# Changing a minibinder against a tRNA-splicing endonuclease

The target is a tRNA-splicing endonuclease from the TACK group, or possibly one domain of it.

Target sequence: MVDEKALQKYEAHLTGSRIVVWDEKQARQLYKEGFYGKPINVKKPKSAEDVTSPLELSLTEALYLLEKGVLKVLREDGREMPVEELKKLAEESYRLFNDLYLVYKDLRDRGYVVKPGMKFGADFAVYQYGPGIDHAPFIVHVVPSSAKLDPIEIVRAGRLSHTVKKKFVIATISGDKVNYFVFSWRRM

Starting binder sequence: SPRILDLEITDKDGKVYRIRINLDDPEEKREKKIMFGLILLNMNGTEESLERLKKDGVTHDKENNTTSITLPGGILTEIKAPVDELWEVVSQ

Folding the sequences together gives this model.
């Protein structure tokens, strides 16, 4: 019998609809490893050393970490929440959760740091190393799988939220595969 | 007129699109039209349309899935799709 899971376990608790890593050391390590979550009492941490509070995970982040086997999520009754139950909760909480999660997972599996893109008018802001390390993120908009893949629908999903020199990315879904359209502007 | 860019695009289903871009329009309106044209050309534009539009600054690199337009002022707008090596493209 061989232990093939040499992964540090993190523990989060589900309280209502919120998923929180209460242990400050675990919160700091999770933030260090991939900029996961949002510290409850620290507004804009510059680095993992600034994470001096519990860390709130989105359902997307929690599901990803649970599927990778590095996180366990305890329900209010103290029992572990299986992957399937957390996924169902997330699907019930977000209208387009499955589409967003497919793209989130694809980007994370490629090694990117994936943050919410709301302040850029996008679904995701994506970094190679992280905020405060990279000069700028690239912005990702997700086309819902229910939309037809044609130029008009792709333009609608793209939303014009970029007047700077950030890469502009549209993600589309074909079955379970994510496809990317990359726009760029440069002066020649 | 150097302030008006007219793109006439025939797609592979035979439908013809005419996109008139006024370079003096607000940036958002102009960018939406450019983006629509580039997506249309990259996904479904005929070889005839791509060849004809070279005079308007359009280039298409089939091997790299890239369609570009160079606007007055030397500004290149480009779409690349599909992208297999996302990191390499976004890290340029």
């Amino acid at each position: 019998m061989v232990d093939e899971k040499a992964l540090q376990k993190y523990e989060a608790h589900l309280t209502g609809s919120r998923i929180v890593v209460w242990d400050e050391k675990q919160a700091r390590q999770l933030y260090k490893e991939g900029f996961y979550g949002k510290p409850i009492n620290v507004k804009k941490p510059k680095s993992a050393e600034d994470v001096t509070s519990p860390l709130e995970l989105s359902l997307t982040e929690a599901l990803y970490l649970l599927e990778k086997g590095v996180l366990k999520v305890l329900r209010e009754d103290g029992r572990e929440m299986p992957v399937e139950e957390l996924k169902k909760l997330a699907e019930e909480s977000y209208r387009l959760f499955n589409d967003l999660y497919l793209v989130y997972k694809d980007l994370r599996d490629r090694g990117y740091v994936v943050k919410p893109g709301m302040k850029f008018g996008a679904d995701f802001a994506v970094y190679q190393y992280g905020p405060g390390i990279d000069h700028a993120p690239f912005i990702v908009h997700v086309v819902p799988s229910s939309a037809k893949l044609d130029p008009i629908e792709i333009v609608r999903a793209g939303r014009l939220s970029h007047t700077v020199k950030k890469k502009f990315v549209i993600a589309t879904i074909s079955g379970d595969k994510v496809n990317y359209f990359v726009f760029s502007w440069r002066r020649m | 007129s150097p302030r008006i860019l007219d793109l006439e695009i025939t797609d592979k289903d035979g439908k013809v699109y005419r996109i008139r871009i006024n370079l003096d329009d607000p940036e958002e309106k102009r960018e939406k039209k450019i983006m629509f044209g580039l997506i249309l050309l990259n996904m479904n534009g005929t070889e005839e349309s791509l060849e004809r539009l070279k005079k308007d600054g359009v280039t298409h690199d089939k091997e790299n899935n890239t369609t570009s337009i160079t606007l007055p002022g030397g500004i290149l707008t480009e779409i690349k799709a599909p992208v297999d090596e996302l990191w390499e493209v976004v890290s340029q």

All structures are computed rather than measured, as is each verdict on whether a change strengthens, weakens or maintains binding.

## E78→Y and L86→D

Q: How do E78→Y and L86→D affect the starting binder, the first reference?

A: It is predicted to bind more weakly, so the reference stays. In strand 5, Y78 trades a salt bridge to target R186 and a backbone hydrogen bond to target S184 for contact with target F181 and F183, and the binder shifts. In helix 3, D86 loses leucine's packing against target Y112 and Y180, rings that probably suit a nonpolar partner.

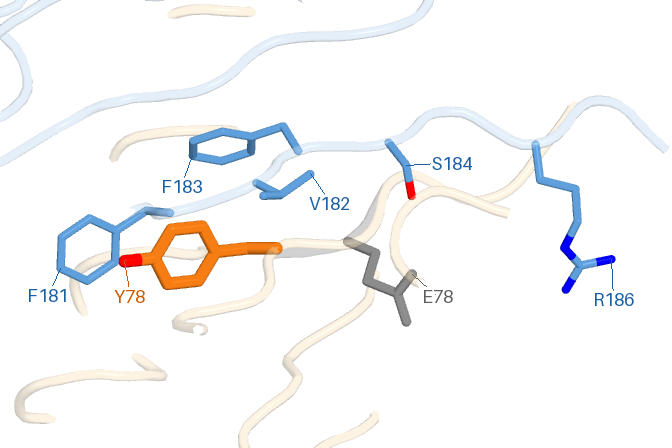
E78→Y near target F181, F183 and R186, with the old side chain gray, the new one orange and target residues blue. Only one of the repeated predictions is pictured each time, with dashes for its possible hydrogen bonds; some don't hold up in repeat predictions, and the text doesn't count them.

## T70→Q and I75→Y

Q: What comes of T70→Q in strand 4 and I75→Y in strand 5?

A: Predicted binding is about the same, and neither change is kept. Position 70 still only grazes target M188. Y75 rests against target R187 as isoleucine does, adding a hydrogen bond without evident benefit.

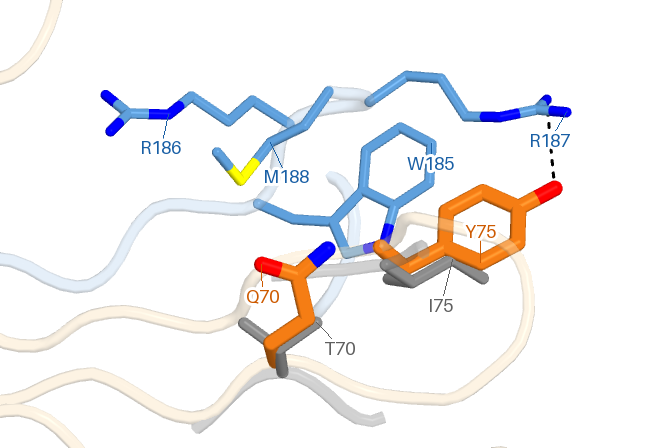
I75→Y and T70→Q beside target R187 and M188.

## L40→Y and V90→R

Q: How does the binder fare with L40→Y in helix 1 and V90→R in helix 3?

A: The predicted effect is negative, and the reference stands. Y40 keeps leucine's contact with target P151. R90 gives up valine's packing against target F138 and V182 and lies near target K167, where the positive charges may repel.

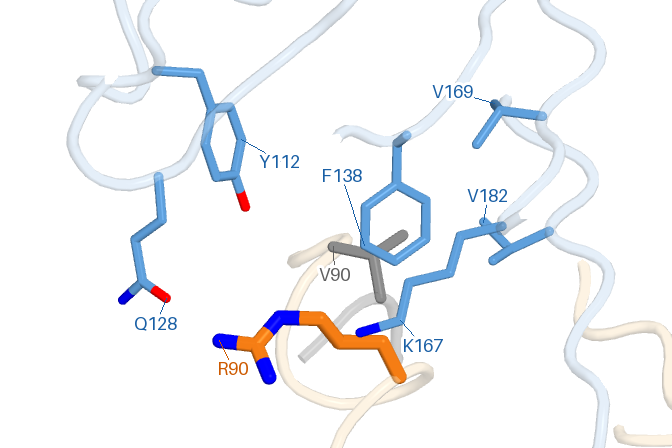
V90→R near target F138, K167 and V182.

## M43→L, L76→Q and T77→F

Q: What follows from M43→L in helix 1 with L76→Q and T77→F in strand 5?

A: This variant is predicted to bind more weakly and is dropped. L43 loses methionine's contacts with target P151, I154 and F181. The binder docks differently: positions 76 and 77 leave target W185, R186 and M188 for the region around target L149, apparently a poor exchange for the original strand pairing.

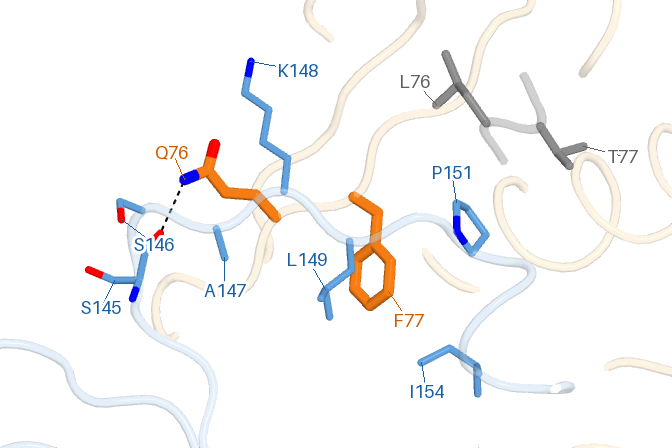
L76→Q and T77→F near target S145, L149 and P151, with the old binder laid onto the new pose.

## E27→Y, E28→R and V83→L

Q: What if E27→Y and E28→R in helix 1 accompany the loop change V83→L?

A: The predicted effect is strongly negative, and nothing is kept. In the reference, V83 sits against target V182, while the glutamates hardly engage the target. The variant has no reliable modelled placement, so the cause is unclear.

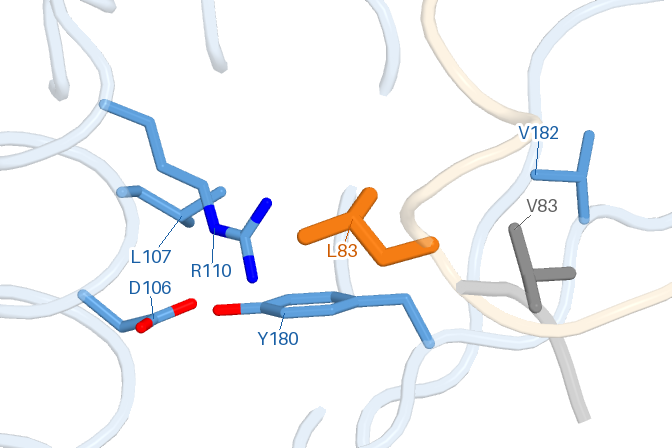
V83→L near target Y180 and V182.

## E27→Q and L76→F

Q: How do E27→Q and L76→F compare with the reference?

A: Weaker binding is predicted, so both are discarded. Q27 brushes target T163 and V164, while F76 preserves the backbone bond to target R186 and the packing against target R186 and M188. These contacts do not explain the decline.

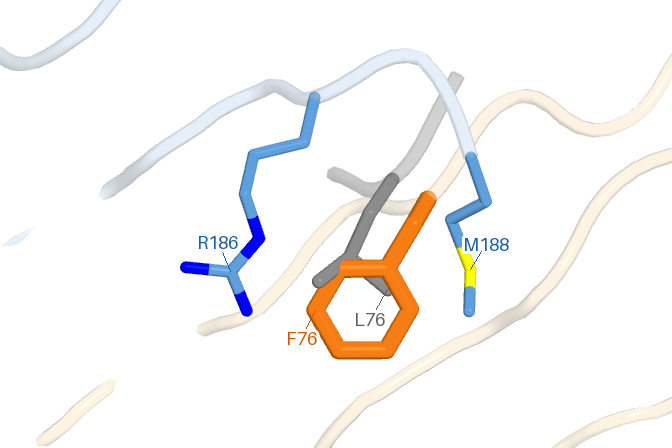
L76→F beside target R186 and M188.

## E28→V, L40→Y and I75→D

Q: What does a trial of E28→V, L40→Y and I75→D show?

A: The binder is predicted to bind far more weakly, and the reference remains. No dependable complex emerges. Aspartate may be a poor substitute for isoleucine against target R187, despite its complementary charge, but the helix changes near target L160 and P151 could also be responsible.

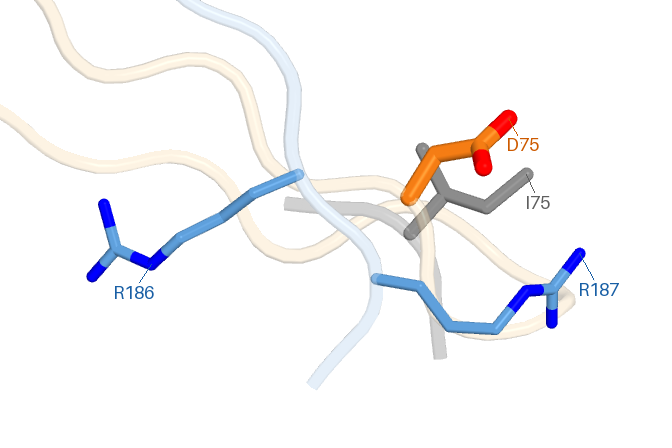
I75→D near target R186 and R187, laid onto the reference pose.

## E28→D, L76→V and D84→G

Q: What happens when E28→D, L76→V and D84→G shorten three residues?

A: Predicted binding falls sharply, and all are dropped. The new contacts are uncertain. Valine may reach target R186 and M188 less well than leucine, and glycine may loosen the loop whose backbone bonds to target R110.

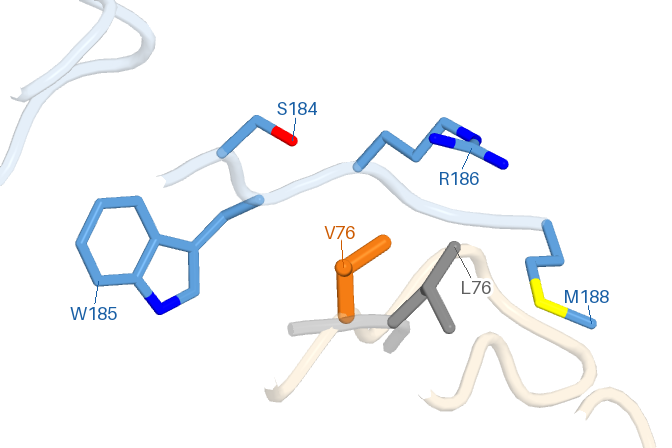
L76→V near target R186 and M188, laid onto the reference pose.

## T70→K and V83→P

Q: What is the effect of T70→K with V83→P?

A: The predicted effect is strongly negative, leaving the reference in place. The variant cannot be positioned with confidence. Proline might distort the loop where V83 meets target V182, although lysine's role near target M188 cannot be separated out.

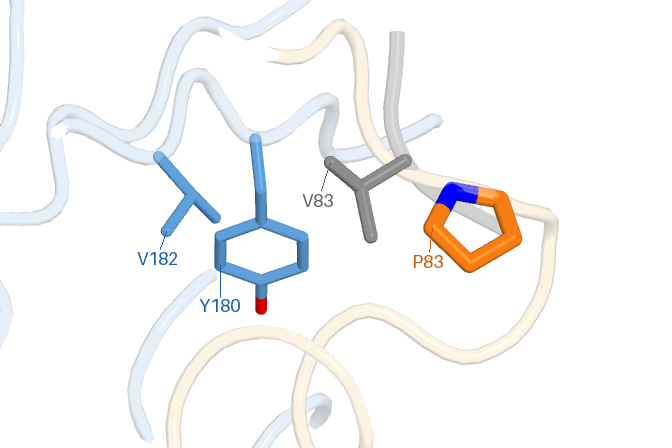
V83→P near target Y180 and V182, laid onto the reference pose.

## E78→Q, K80→I and L86→E

Q: Where do E78→Q, K80→I and L86→E lead?

A: The variant is predicted to bind much more weakly and is set aside. Its placement is unresolved. In the reference, positions 78 and 80 pair through their backbones with target S184 and V182, and L86 lies against target Y112 and Y180. As with D86, an acid may suit those rings poorly.

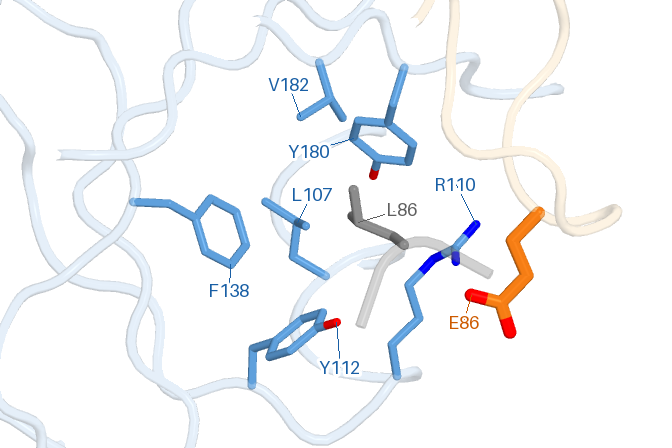
L86→E near target Y112, F138 and Y180, laid onto the reference pose.

## M35→I and I39→L

Q: How does helix 1 respond to M35→I and I39→L?

A: The binder is predicted to bind more tightly and becomes the reference. I35 retains target L160, F168 and F183 but loses target V155. L39 retains target I154 and F183 and exchanges target P151 for F181. Together, the reshaped side chains probably fit this hydrophobic patch better.

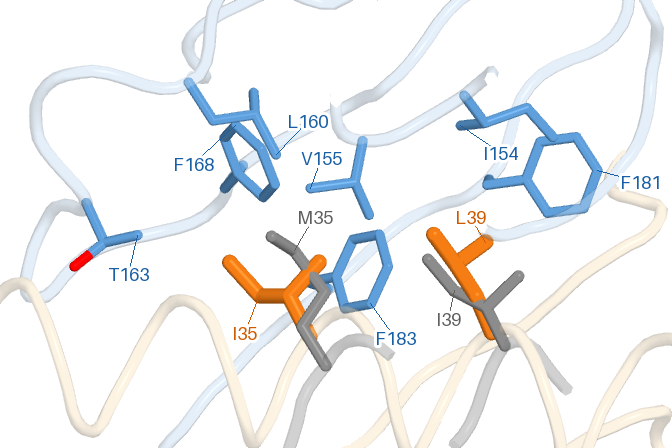
M35→I and I39→L among target I154, L160, F168, F181 and F183.

## V83→K, L86→M and W87→L

Q: What do V83→K, L86→M and W87→L do to this reference?

A: Their predicted effect is negative, and none is kept. K83 loses target V182, M86 gives up leucine's packing against target Y112, F138 and Y180, and L87 holds target Y112 only through its backbone. Reduced nonpolar contact is a likely cause.

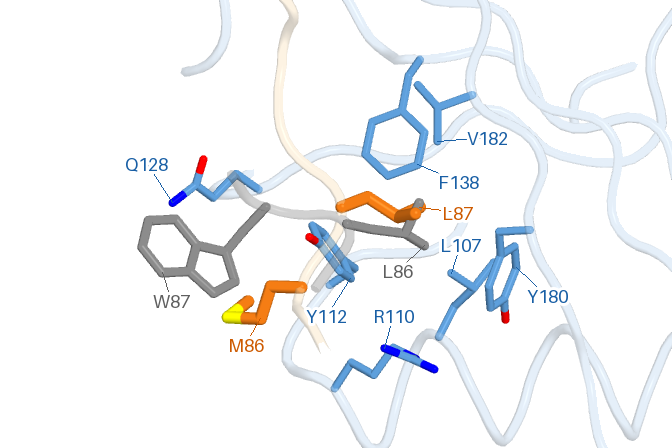
L86→M and W87→L near target Y112, F138 and Y180.

## E31→D, N44→D and E78→D

Q: What results from E31→D and N44→D in helix 1, together with E78→D?

A: Far weaker binding is predicted, so the reference holds. There, E31 and N44 only skim target V164 and P151, and E78 pairs with target S184. The variant gives no trustworthy complex, though aspartate's poor fit to helices and strands may contribute.

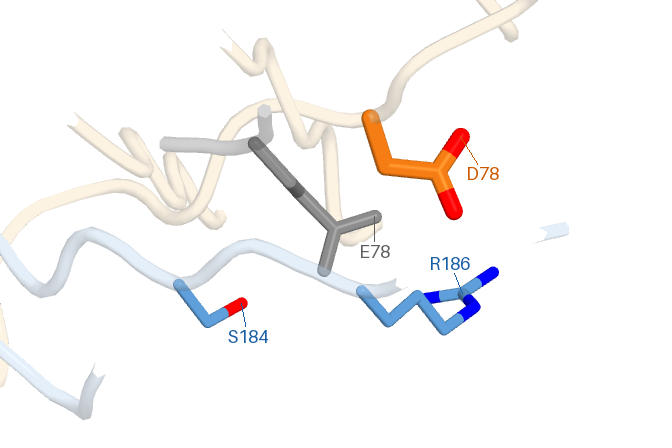
E78→D near target S184 and R186, laid onto the reference pose.

## F36→E, E78→S and W87→H

Q: How does the combination of F36→E, E78→S and W87→H fare?

A: The predicted effect is positive, and all three enter the reference. The binder shifts, with E36 in helix 1 touching target I154 and V155 where phenylalanine meets target P151, I152 and V155. S78 swaps its backbone bond to target S184 for contact with target F183. H87 keeps the backbone bond to target Y112, and its polar ring hydrogen-bonds to target Q128. That bond may help, as may a new salt bridge from binder E27 to target R187, but no change is isolated.

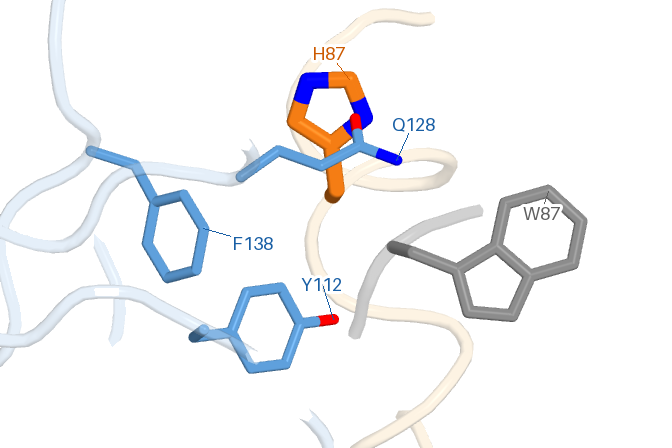
W87→H beside target Y112, Q128 and F138.

## E31→Y, L76→T and S78→V

Q: What about E31→Y, L76→T and S78→V?

A: This binder is predicted to bind far more weakly and is not retained. Tyrosine cannot reproduce the salt bridge E31 now makes with target R187, and the other changes alter side chains lying against target W185 and F183. Without a reliable placement, these are only possible causes.

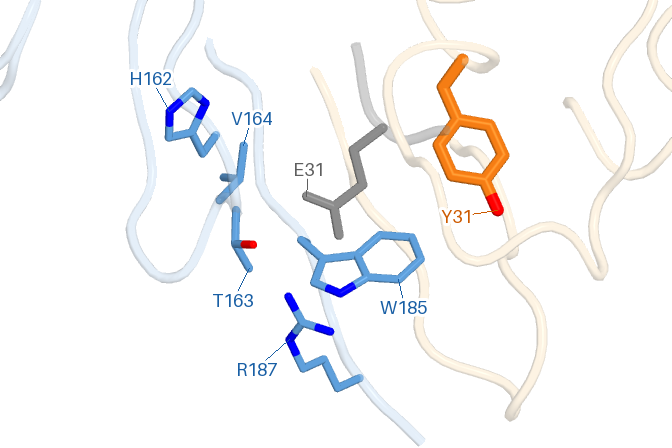
E31→Y near target V164 and R187, laid onto the reference pose.

## I35→F and H87→V

Q: What do I35→F and H87→V bring?

A: The predicted effect is strongly negative, and both are dropped. The bulkier F35 adds contacts with target V155, S184 and W185, but the binder shifts and its E27 loses the salt bridge to target R187. V87 lacks histidine's hydrogen bond to target Q128. These losses may outweigh the added packing.

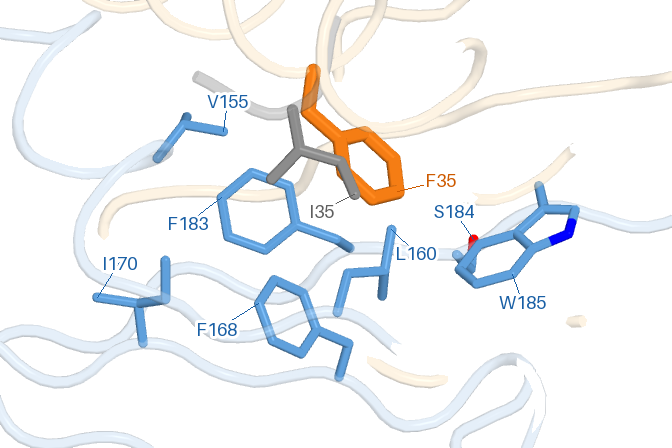
I35→F among target V155, L160, F168, F183 and W185.

## E28→H, T77→H and D84→R

Q: How do E28→H, T77→H and D84→R play out?

A: Much weaker binding is predicted, and the reference is unchanged. There, E28 hydrogen-bonds to target H162, T77 pairs with target S184, and D84 forms a salt bridge with target R110. R84 could turn that attraction into repulsion, though the variant's contacts are unresolved.

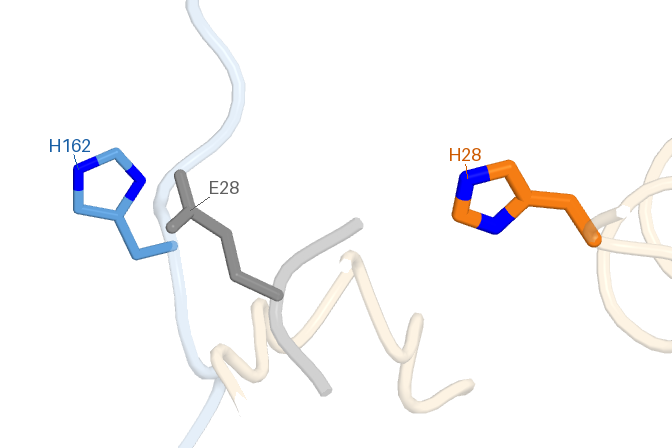
E28→H beside target H162, laid onto the reference pose.

## E31→D, L76→I and K80→T

Q: What is the outcome of E31→D, L76→I and K80→T?

A: The binder is predicted to bind more tightly and becomes the reference. D31 exchanges the salt bridge to target R187 for a hydrogen bond to the backbone of target V164. As the binder shifts, I76 moves from target W185 to pair with target R186 and touch target M188. T80 leaves target N179 and F181 to pair with target V182. Both are β-branched residues that favor strands, which may support this backbone pairing. Branching alone seems insufficient, since V76 and T76 appear in variants predicted to bind far more weakly.

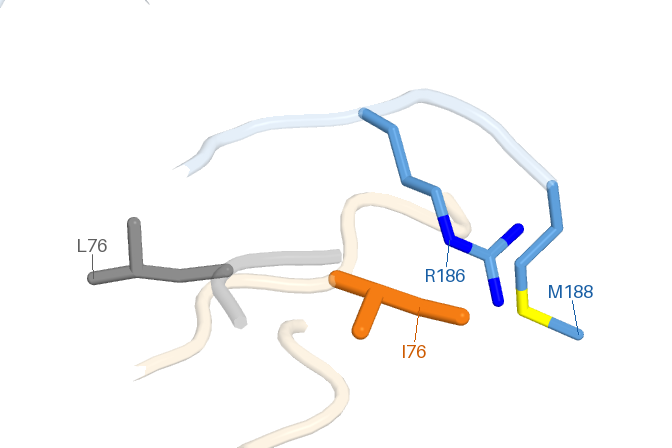
L76→I beside target R186 and M188, with the old binder laid onto the new pose.

## What this target wants from a binder

The best design carries E31→D, M35→I, F36→E, I39→L, L76→I, E78→S, K80→T and W87→H. It is predicted to bind far more tightly than the start, with a confidently modelled interface.

Final sequence: SPRILDLEITDKDGKVYRIRINLDDPEEKRDKKIIEGLLLLNMNGTEESLERLKKDGVTHDKENNTTSITLPGGIITSITAPVDELHEVVSQ

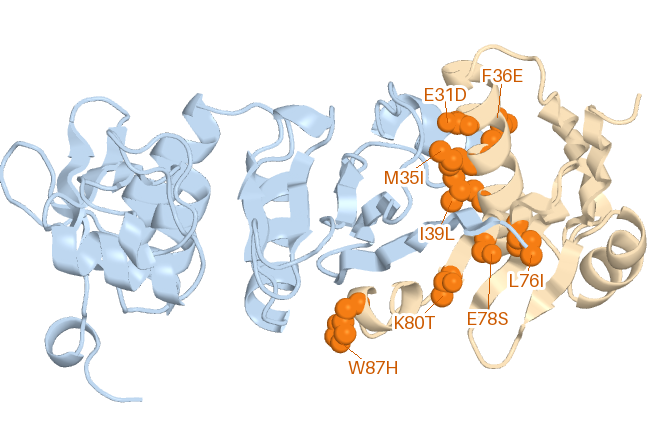
The final complex, with the target pale blue, the binder pale orange and side chains that differ from the start as orange spheres.

The predictions favor a hydrophobic face on helix 1, with binder I35, L39 and M43 covering target P151, I154, L160, F168, F181 and F183. They also favor a strand whose I76, S78 and T80 pair through their backbones with target R186, S184 and V182. Beyond it, nonpolar binder V83 and L86 suit the patch formed by target Y112, F138, Y180 and V182, while binder H87 offers a ring that can both pack and hydrogen-bond.

The predictions disfavor charge at binder positions 83 and 86, arginine at 84 or 90, phenylalanine at 35 or 76, and a ring at 77. Every trial combines changes, so each preference is an inference: E31→D itself appears in both a predicted gain and a steep predicted loss.